# A minibinder interface on a DUF7768 protein

The target was a DUF7768 domain-containing protein from Caudoviricetes.

Target sequence: MILKVQEEQERPLKLSMDFTLDTERINNMNLVIIESPFAASETHTVEQHIEYARQCMRDSLMRGESPYASHLLYTQEGILDDLSPSERKMGIEAGFKWRDVSELTVFYVDYGYSSGMQLGLQDCINKRKPYEIRKILGE

Starting minibinder sequence: NPGFDYAGLFAQIDAAIATAQDVLDNAPLSDDDRATVETIHSAYEDYHDMLRIAKKHNDSLERLNRLKRNFEKDAEEYGALIARIAQ

Co-folded model of the target and the binder:
Amino acid sequence: MILKVQEEQERPLKLSMDFTLDTERINNMNLVIIESPFAASETHTVEQHIEYARQCMRDSLMRGESPYASHLLYTQEGILDDLSPSERKMGIEAGFKWRDVSELTVFYVDYGYSSGMQLGLQDCINKRKPYEIRKILGE
Amino acid sequence: NPGFDYAGLFAQIDAAIATAQDVLDNAPLSDDDRATVETIHSAYEDYHDMLRIAKKHNDSLERLNRLKRNFEKDAEEYGALIARIAQ
């Protein structure tokens, strides 16, 4: 058995081992609903809220959670128009349905509670779903 | 955006709000019809708030025109519905 034979098997096995999914970790991840602002407010633009939501997603992923942020997904071009009241309502309702299968809702509150987040909090209360509150912007 | 007619769009939205409010105040409405007109009134108020905030942040012409198109489409649909309800 020479290094080349070991390297050849190691190369295919190493590529497989370098990209081997941890099934137990996946099965044990908590599915988390991310609540953060989206619509422009008196103090922040949509762009600022999108950037903040991305940071919230990263924070959740780094904690080993499986985050879902419908307000980042549904508001992409070609899906729903956030400048349409009826389409905004549709997106909120569709997003709330995902809470039914979640283990946790996380409110990221560095910019306070938006009207959408207040609806999300009420949905947690109505469904008796657990939630927690986080801040991630600097001290 | 300086190229956008904020005053014109505000006037159209405010007229739509006033029409919905007049129906709520003065028309004999069933419970279902009242709920419908209240929903429409709230949607028009949302348009006003969205335009006010968009002006404050100096939103792009693209976003302002999208807001305008959305309002115009809803105003056509909701206007016909309110007219039918109010008789």

Every structure and outcome described here was a computed prediction, and none was measured in a laboratory.

## Around the target's Leu83 and Pro85

Trial 1 applied A43E/D46N/R63Q to the starting design, the first incumbent, or running best. Ala43 and Asp46, in the binder's second helix, lay against the target's Pro85. Arg63, in its third helix, formed a salt bridge with the target's Asp82 and touched Leu83. Predicted affinity fell sharply, and the variant could not be placed reliably on the target. Glutamine cannot supply a positive charge to Asp82, which may have contributed, although the substitutions were not tested separately.

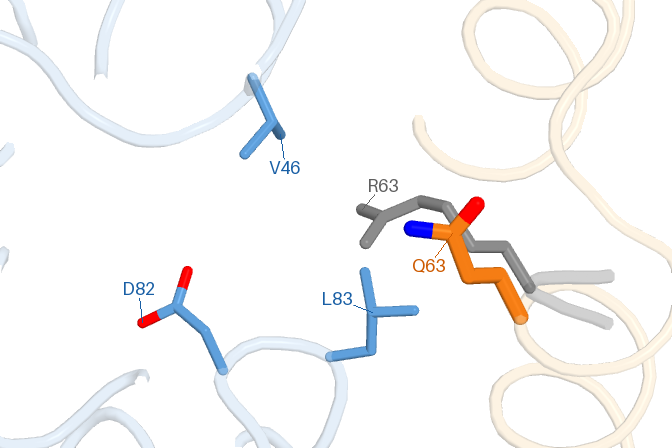
R63Q near the target's Val46, Asp82 and Leu83, with the old side chain in gray, the new one in orange and target residues in blue. These views use one predicted model apiece and draw its polar contacts as dashes; only those that persist from model to model count as bonds in the text.

Trial 2 made A43Q/M50L/I53L, all in the binder's second helix. Ala43 had touched the target's Pro85, Met50 had spanned its Leu83 and Pro85, and Ile53 had rested on its Ala40 and Ser41. The variant was expected to be a much weaker binder. No dependable binding arrangement emerged. The leucines preserved hydrophobic character, so their different shapes, or the polar glutamine beside the proline, may have been at fault.

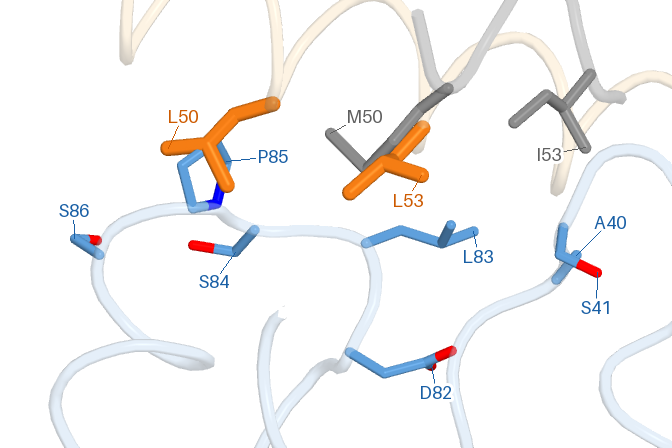
M50L and I53L, with the variant laid onto the incumbent's pose beside the target's Ala40, Ser41, Leu83 and Pro85.

Trial 3 combined A43L/R52K/R66Y. Besides changing the contact with the target's Pro85, it replaced the binder's Arg52, paired with target Glu42, and third-helix Arg66, which formed salt bridges with target Asp81 and Asp82 and lay against Leu83. Predicted affinity dropped steeply, leaving the starting design as the incumbent. The variant's position was too uncertain to assign contacts. Lysine kept the charge at position 52, whereas tyrosine removed one facing the aspartates, making R66Y a plausible cause.

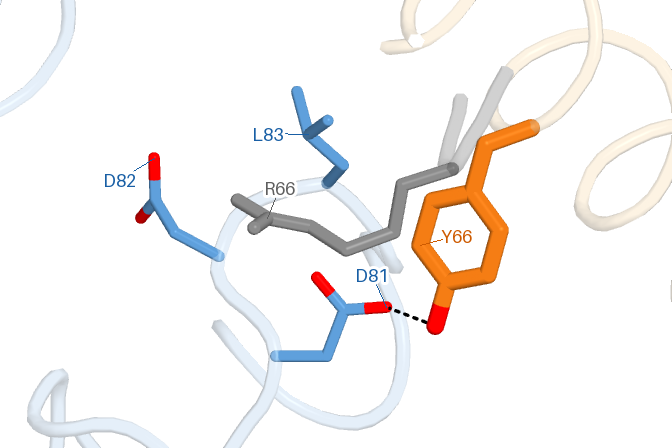
R66Y beside the target's Asp81, Asp82 and Leu83.

## Along the target's loop from Ala40 to Thr45

Trial 4 introduced R52Y/I53H/L67F. The binder's Arg52 had paired with target Glu42, its Ile53 had covered target Ala40 and Ser41, and its third-helix Leu67 had met target Leu83. Predicted affinity was essentially unchanged, and the incumbent stayed. Tyr52 lay against Glu42 and hydrogen-bonded to it, His53 kept the isoleucine's partners, and Phe67 only grazed Leu83. The binder's Lys56 lost its hydrogen bond to the Glu42 backbone. A neutral hydrogen-bond donor could apparently stand in for the salt bridge at position 52, though gains and losses may have cancelled.

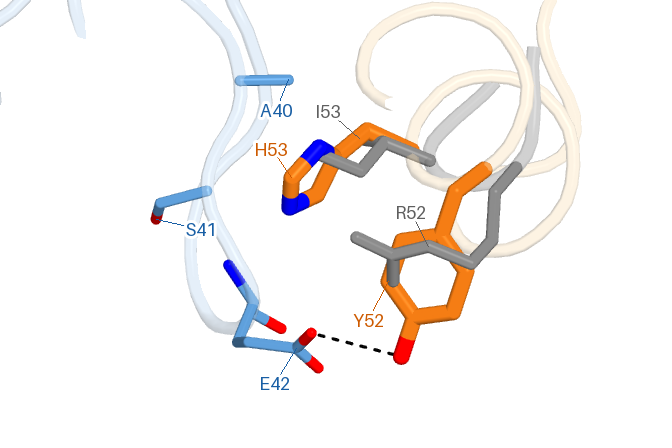
I53H and R52Y next to the target's Ala40, Ser41 and Glu42.

Trial 5 tested A43F/H57Q/A75V. The binder's Ala43 had reached only target Pro85, while its second-helix His57 had hydrogen-bonded to the backbone of target Ser41 and touched Thr45. Ala75, in the third helix, had no lasting target contact. Predicted affinity rose, and this variant became the incumbent.

Phe43 extended across the target's Pro85, Ser86 and Lys89, and Gln57 hydrogen-bonded to the backbone of Ser41 and Glu42, while the binder's Lys56 gave up its backbone bond. An aromatic ring can cover a proline and the aliphatic part of a lysine, and a flexible amide suits exposed loop backbone. Either could have helped, and a contribution from Val75 was not excluded.

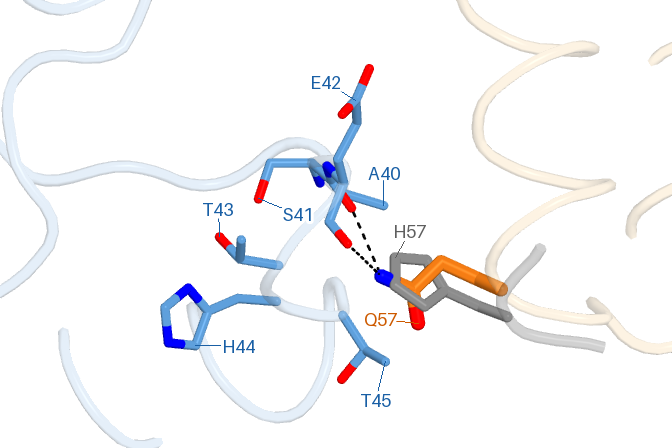
H57Q alongside the target's loop from Ala40 to Thr45.

Trial 6 made I53S/Q57T/L67S. In the new incumbent, Ile53 touched the target's Ala40, Ser41 and Glu42, Gln57 bonded to that loop's backbone, and Leu67 met target Leu83. The result was expected to be a far weaker binder. It shifted on the target: Ser53 made no lasting contact, Thr57 touched Ser41 and Glu42 without the hydrogen bonds, and Ser67 hardly reached Leu83. The salt bridge from binder Arg52 also disappeared. The shorter side chains probably could not span the gap to the target's loops.

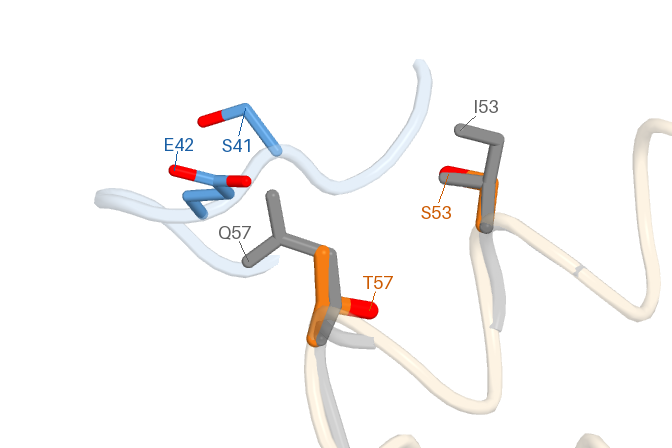
Q57T and I53S near the target's Ser41 and Glu42, with the incumbent laid onto the variant's pose.

Trial 7 brought in Q57L/L67Q/N70Q. The binder's Gln57 had bonded to the backbone of target Ser41 and Glu42, and its Leu67 had touched target Leu83. Asn70, in the third helix, had hydrogen-bonded to the target's Asp81 and the Leu83 backbone. Predicted affinity fell a long way, and no trustworthy complex was obtained. Leucine's side chain cannot hydrogen-bond, glutamine at 67 offered a polar group to a hydrophobic partner, and the longer amide at 70 may have overshot its partners. Any of these could have mattered.

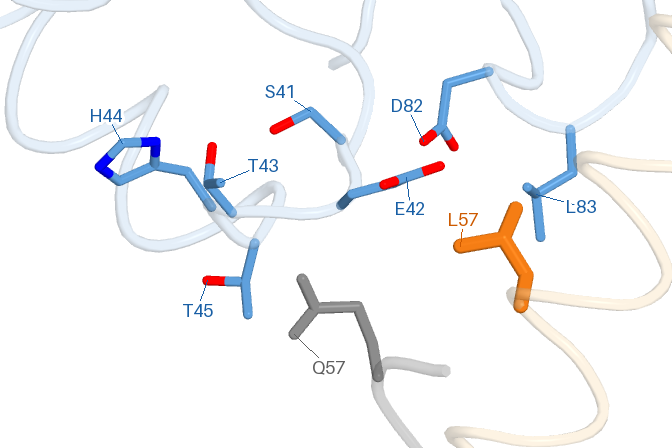
Q57L, with the variant laid onto the incumbent's pose, shown with the target's Ser41 to Thr45, Asp82 and Leu83.

Trial 8 applied F43R/I53N/R63N. The binder's Phe43 had covered target Pro85, Ser86 and Lys89, its Ile53 had lain along target Ala40 to Glu42, and its Arg63 had engaged target Asp82 and Leu83. A much weaker binder was predicted. Arg43 no longer reached Lys89, and Asn63 only brushed the target's Glu47 and Leu83. The binder's Arg66 also lost Asp82, and its Leu67 lost Leu83. Asn53 gained a hydrogen bond to the Ala40 backbone, but this seemed too little to offset the losses elsewhere.

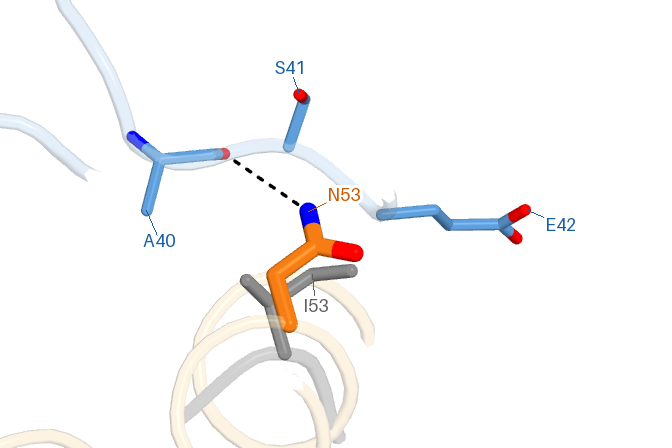
I53N beside the target's Ala40, Ser41 and Glu42.

## The target's Pro85 and the flanking loops

Trial 9 made L9F/D46E/I82M. The binder's Asp46 had rested on target Pro85, while its Leu9 and Ile82, in the first and third helices, had no consistent contact with the target. The variant was expected to be a stronger binder, and all three substitutions passed into the incumbent. Glu46 still rested on Pro85, and Phe9 and Met82 gained no lasting target contacts, so the contacts did not explain the improvement. Glutamate's extra reach or altered packing within the binder might have been responsible.

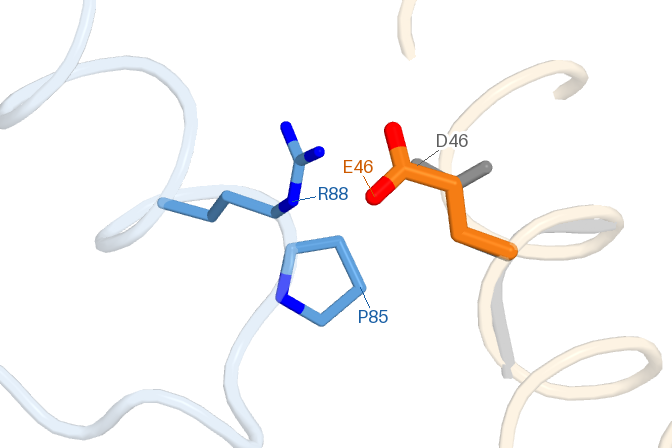
D46E near the target's Pro85 and Arg88.

Trial 10 tested Y47F/R52Q/L67Y. The binder's second-helix Tyr47 had lain on target Pro85, its Arg52 had paired with target Glu42, and its Leu67 had touched target Leu83. Predicted affinity fell sharply. Phe47 and Tyr67 kept the same partners, but Gln52 made no lasting contact, and the salt bridge from binder Arg63 to target Asp82 was lost. Weakened charge pairing at both loops was a likely cause. Unlike the tyrosine of trial 4, glutamine offered Glu42 no replacement interaction.

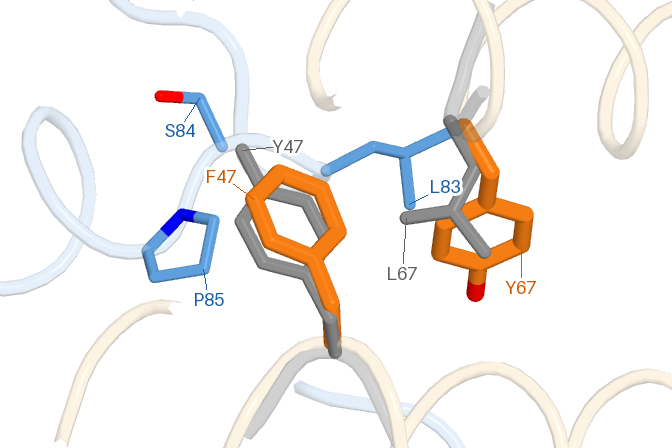
Y47F and L67Y with the target's Leu83, Ser84 and Pro85.

Trial 11 combined F43W/I53V/Q57D. In this incumbent, Phe43 covered the target's Pro85, Ser86 and Lys89, Ile53 touched its Ala40 and Ser41, and Gln57 bonded to its Ser41 backbone. The variant was expected to bind far more weakly. Trp43 retained the phenylalanine's partners, but Val53 reached only Ala40 and Asp57 had no persistent contact. The loss therefore seemed to lie at the Ser41 loop, where aspartate's shorter reach and negative charge would be poorly suited to the neighbourhood of target Glu42.

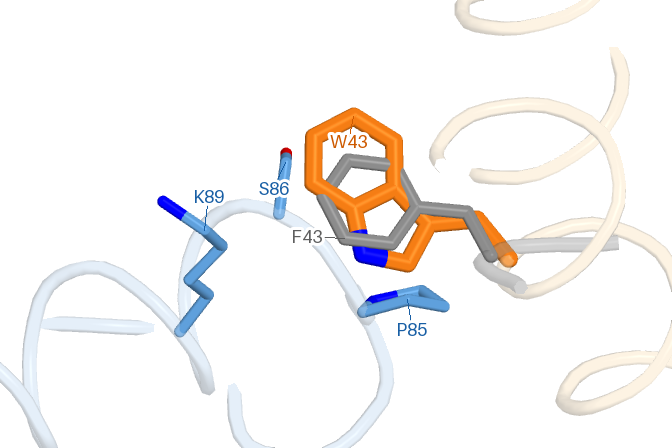
F43W beside the target's Pro85, Ser86 and Lys89.

Trial 12 introduced F43S/Q57N/L67M, replacing the binder's ring over target Pro85, Ser86 and Lys89, its amide at the target's Ser41 backbone, and its leucine against target Leu83. Predicted affinity fell. Asn57 preserved the backbone hydrogen bond and Met67 still met Leu83, but Ser43 made only glancing contact with Pro85. Loss of the aromatic cover was the most evident explanation, though it was not isolated.

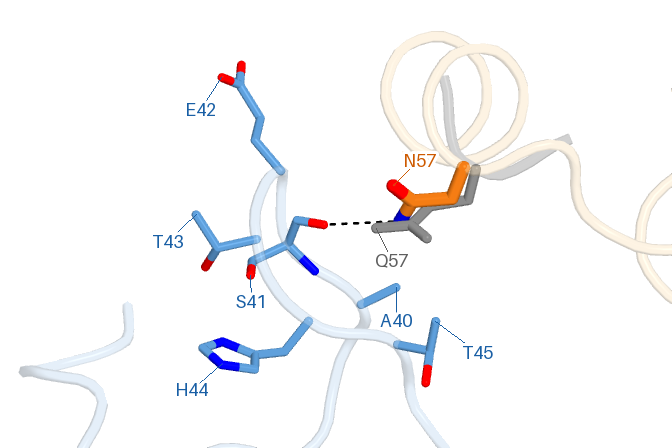
Q57N alongside the target's residues Ala40 to Thr45.

Trial 13 made E46L/R63Y/L67V. The binder's Glu46 had touched target Pro85, and its Arg63 and Leu67 had flanked target Leu83, with the arginine also pairing with Asp82. A large fall in predicted affinity followed. Leu46 still touched Pro85, and Tyr63 and Val67 still touched Leu83, yet Asp82 lost its salt bridges to binder positions 63 and 66. Nonpolar contact apparently could not replace the charge pairing.

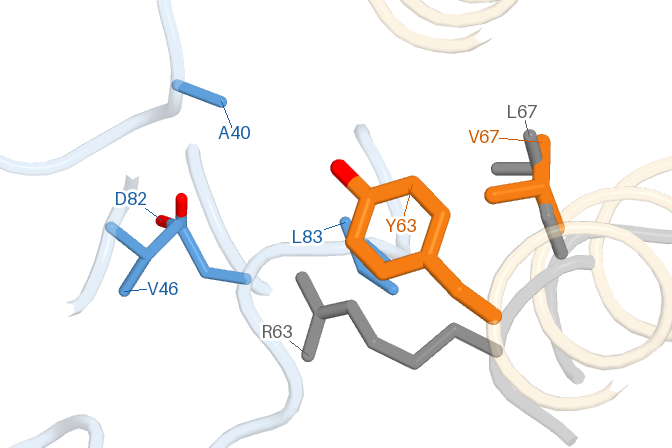
R63Y and L67V with the target's Ala40, Val46, Asp82 and Leu83.

Trial 14 applied F43A/I53L/V75A, returning two positions to their starting residues. The binder's Phe43 had spanned target Pro85, Ser86 and Lys89, its Ile53 had met target Ala40 and Ser41, and its Val75 had no regular target partner. This was expected to be a weaker binder. Ala43 touched only Pro85, whereas Leu53 kept the isoleucine's partners and added target Glu42. Together with trial 12, this suggested that the ring at position 43 was useful, although other substitutions accompanied its removal each time.

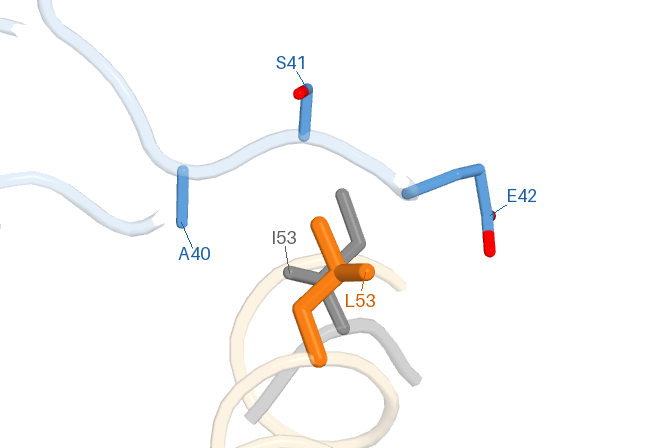
I53L next to the target's Ala40, Ser41 and Glu42.

## The target's acidic pair, Asp81 and Asp82

Trial 15 tested M50L/R66N/N70D. The binder's Met50 had lain across target Leu83 and Pro85, its Arg66 had paired with target Asp81 and Asp82, and its Asn70 had bonded to Asp81 and the Leu83 backbone. Predicted affinity dropped greatly, and the binding geometry was left unresolved. Removing a positive charge while adding a negative one beside the aspartates probably worked against binding. M50L may also have contributed, as it was present in trial 2 as well.

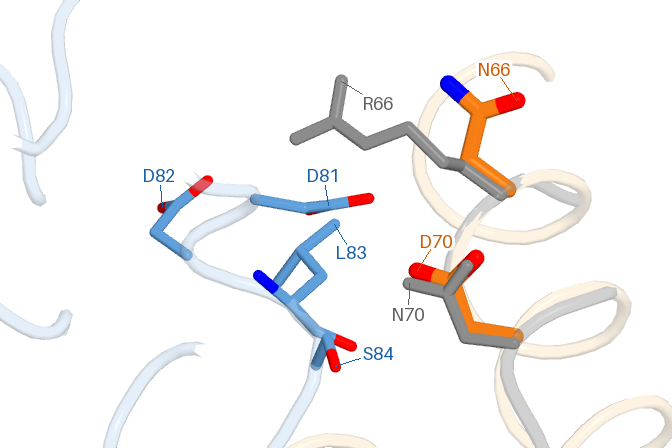
R66N and N70D, with the variant laid onto the incumbent's pose beside the target's Asp81 to Ser84.

Trial 16 brought in E46R/Y47A/R66M. The binder's Glu46 and Tyr47 had rested on target Pro85, and its Arg66 had engaged target Asp81, Asp82 and Leu83. The variant was expected to be a much weaker binder and had no reliable placement. Methionine could mimic arginine's aliphatic stem but not its charge, and alanine removed a ring from beside the proline, so the interface may have suffered in both places.

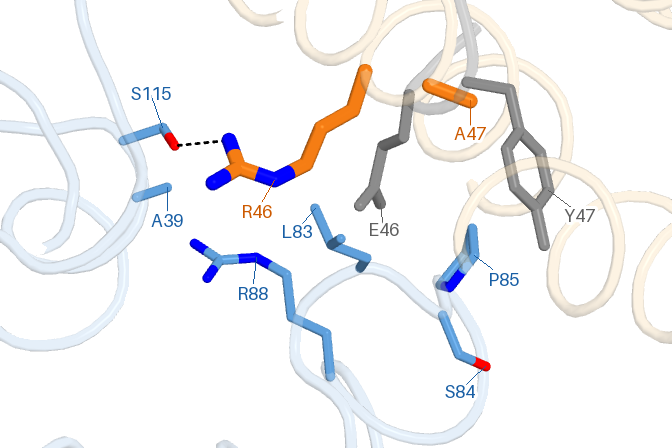
E46R and Y47A with target residues including Leu83, Ser84, Pro85 and Arg88.

Trial 17 made R52M/L67A/N70F. The binder's Arg52 had paired with target Glu42, its Leu67 had touched target Leu83, and its Asn70 had hydrogen-bonded to target Asp81 and the Leu83 backbone. Predicted affinity declined. Met52 had no lasting contact, Ala67 scarcely reached Leu83, and the binder's Arg63 and Arg66 lost their salt bridges to target Asp82. Phe70 lay against the target's Asp81, Leu83 and Ser84, and binder Gln57 gained a bond to the Glu42 backbone, which may have partly compensated.

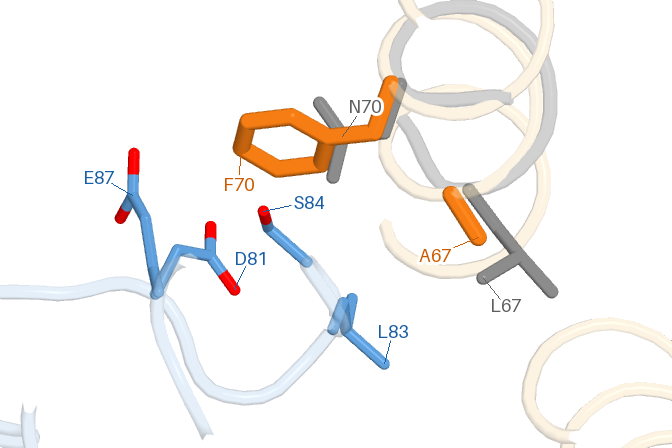
N70F and L67A near the target's Asp81, Leu83, Ser84 and Glu87.

Trial 18 combined E46I/Q57N/R66F. The binder's Glu46 had touched target Pro85, its Gln57 had bonded to the target's Ser41 backbone, and its Arg66 had bridged the acidic pair. A far weaker binder was predicted, with no well-defined position on the target. Asparagine at 57 had kept its hydrogen bond in trial 12, so suspicion fell mainly on the uncharged ring facing the aspartates.

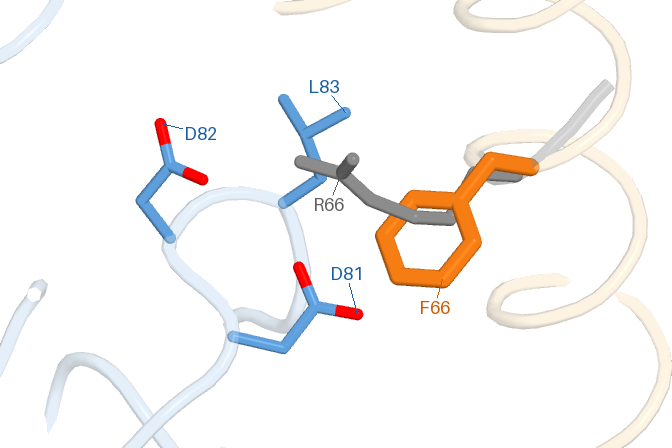
R66F, with the variant laid onto the incumbent's pose beside the target's Asp81, Asp82 and Leu83.

Trial 19 introduced F43L/E46D/R66I. The binder's Phe43 had covered target Pro85, Ser86 and Lys89, its Glu46 had touched Pro85, and its Arg66 had paired with the aspartates while lying on target Leu83. Predicted affinity fell steeply. Leu43 lost Lys89, Asp46 kept Pro85, and Ile66 touched Leu83 but could form no salt bridges. Every variant lacking Arg66 had fared much worse than its incumbent, which pointed to that charge, although the residue was never changed alone.

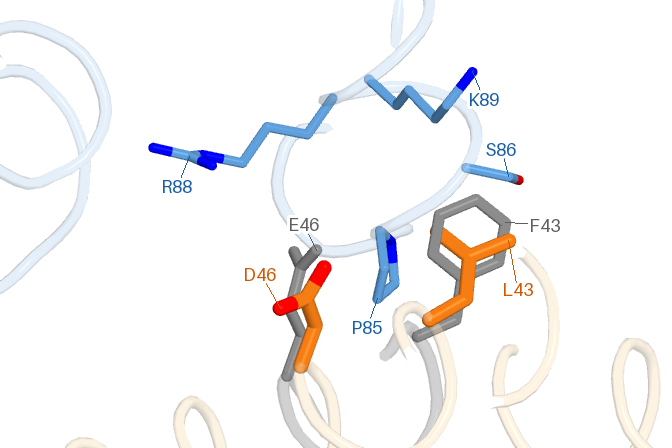
F43L and E46D with the target's Pro85, Ser86, Arg88 and Lys89.

## The interface as a whole

The best design overall came from trial 9 and carried L9F/A43F/D46E/H57Q/A75V/I82M. It was expected to be a much stronger binder than the starting design, and its interface was modelled with confidence.

Final sequence: NPGFDYAGFFAQIDAAIATAQDVLDNAPLSDDDRATVETIHSFYEEYHDMLRIAKKQNDSLERLNRLKRNFEKDVEEYGALMARIAQ

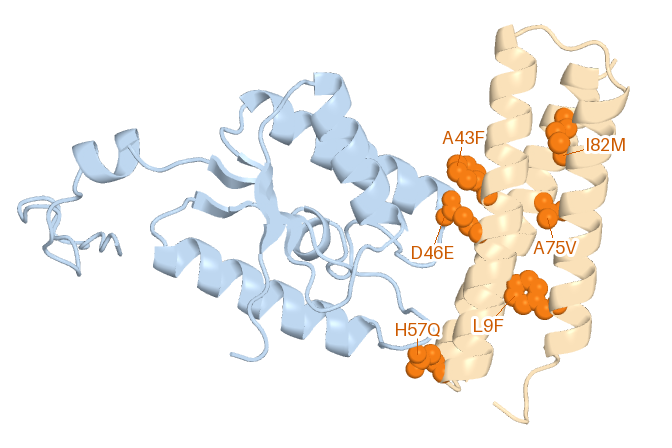
The whole final complex, with the target in pale blue, the binder in pale orange and the side chains that differ from the start as orange spheres.

The predictions favored positive charge opposite the target's Asp81 and Asp82, supplied by binder Arg63 and Arg66, with Asn70 adding hydrogen bonds. Around the target's Leu83 and Pro85 they favored substantial nonpolar surfaces from binder Met50, Leu67 and Tyr47, with Glu46 alongside and the ring of Phe43 extending to target Ser86 and Lys89.

At the target's loop from Ala40 to Thr45, they favored a side chain at binder position 53 large enough to cover Ala40 and Ser41, and a neutral amide at 57 able to reach the backbone. The target's Glu42 was served by binder Lys56 and by a charged or hydrogen-bonding residue with sufficient reach at 52.

They disfavored uncharged replacements at binder positions 63 and 66, acids at 57 and 70, and small side chains at 43, 47, 53 and 67. Because substitutions always came in groups, each of these preferences remained an inference from the combined results.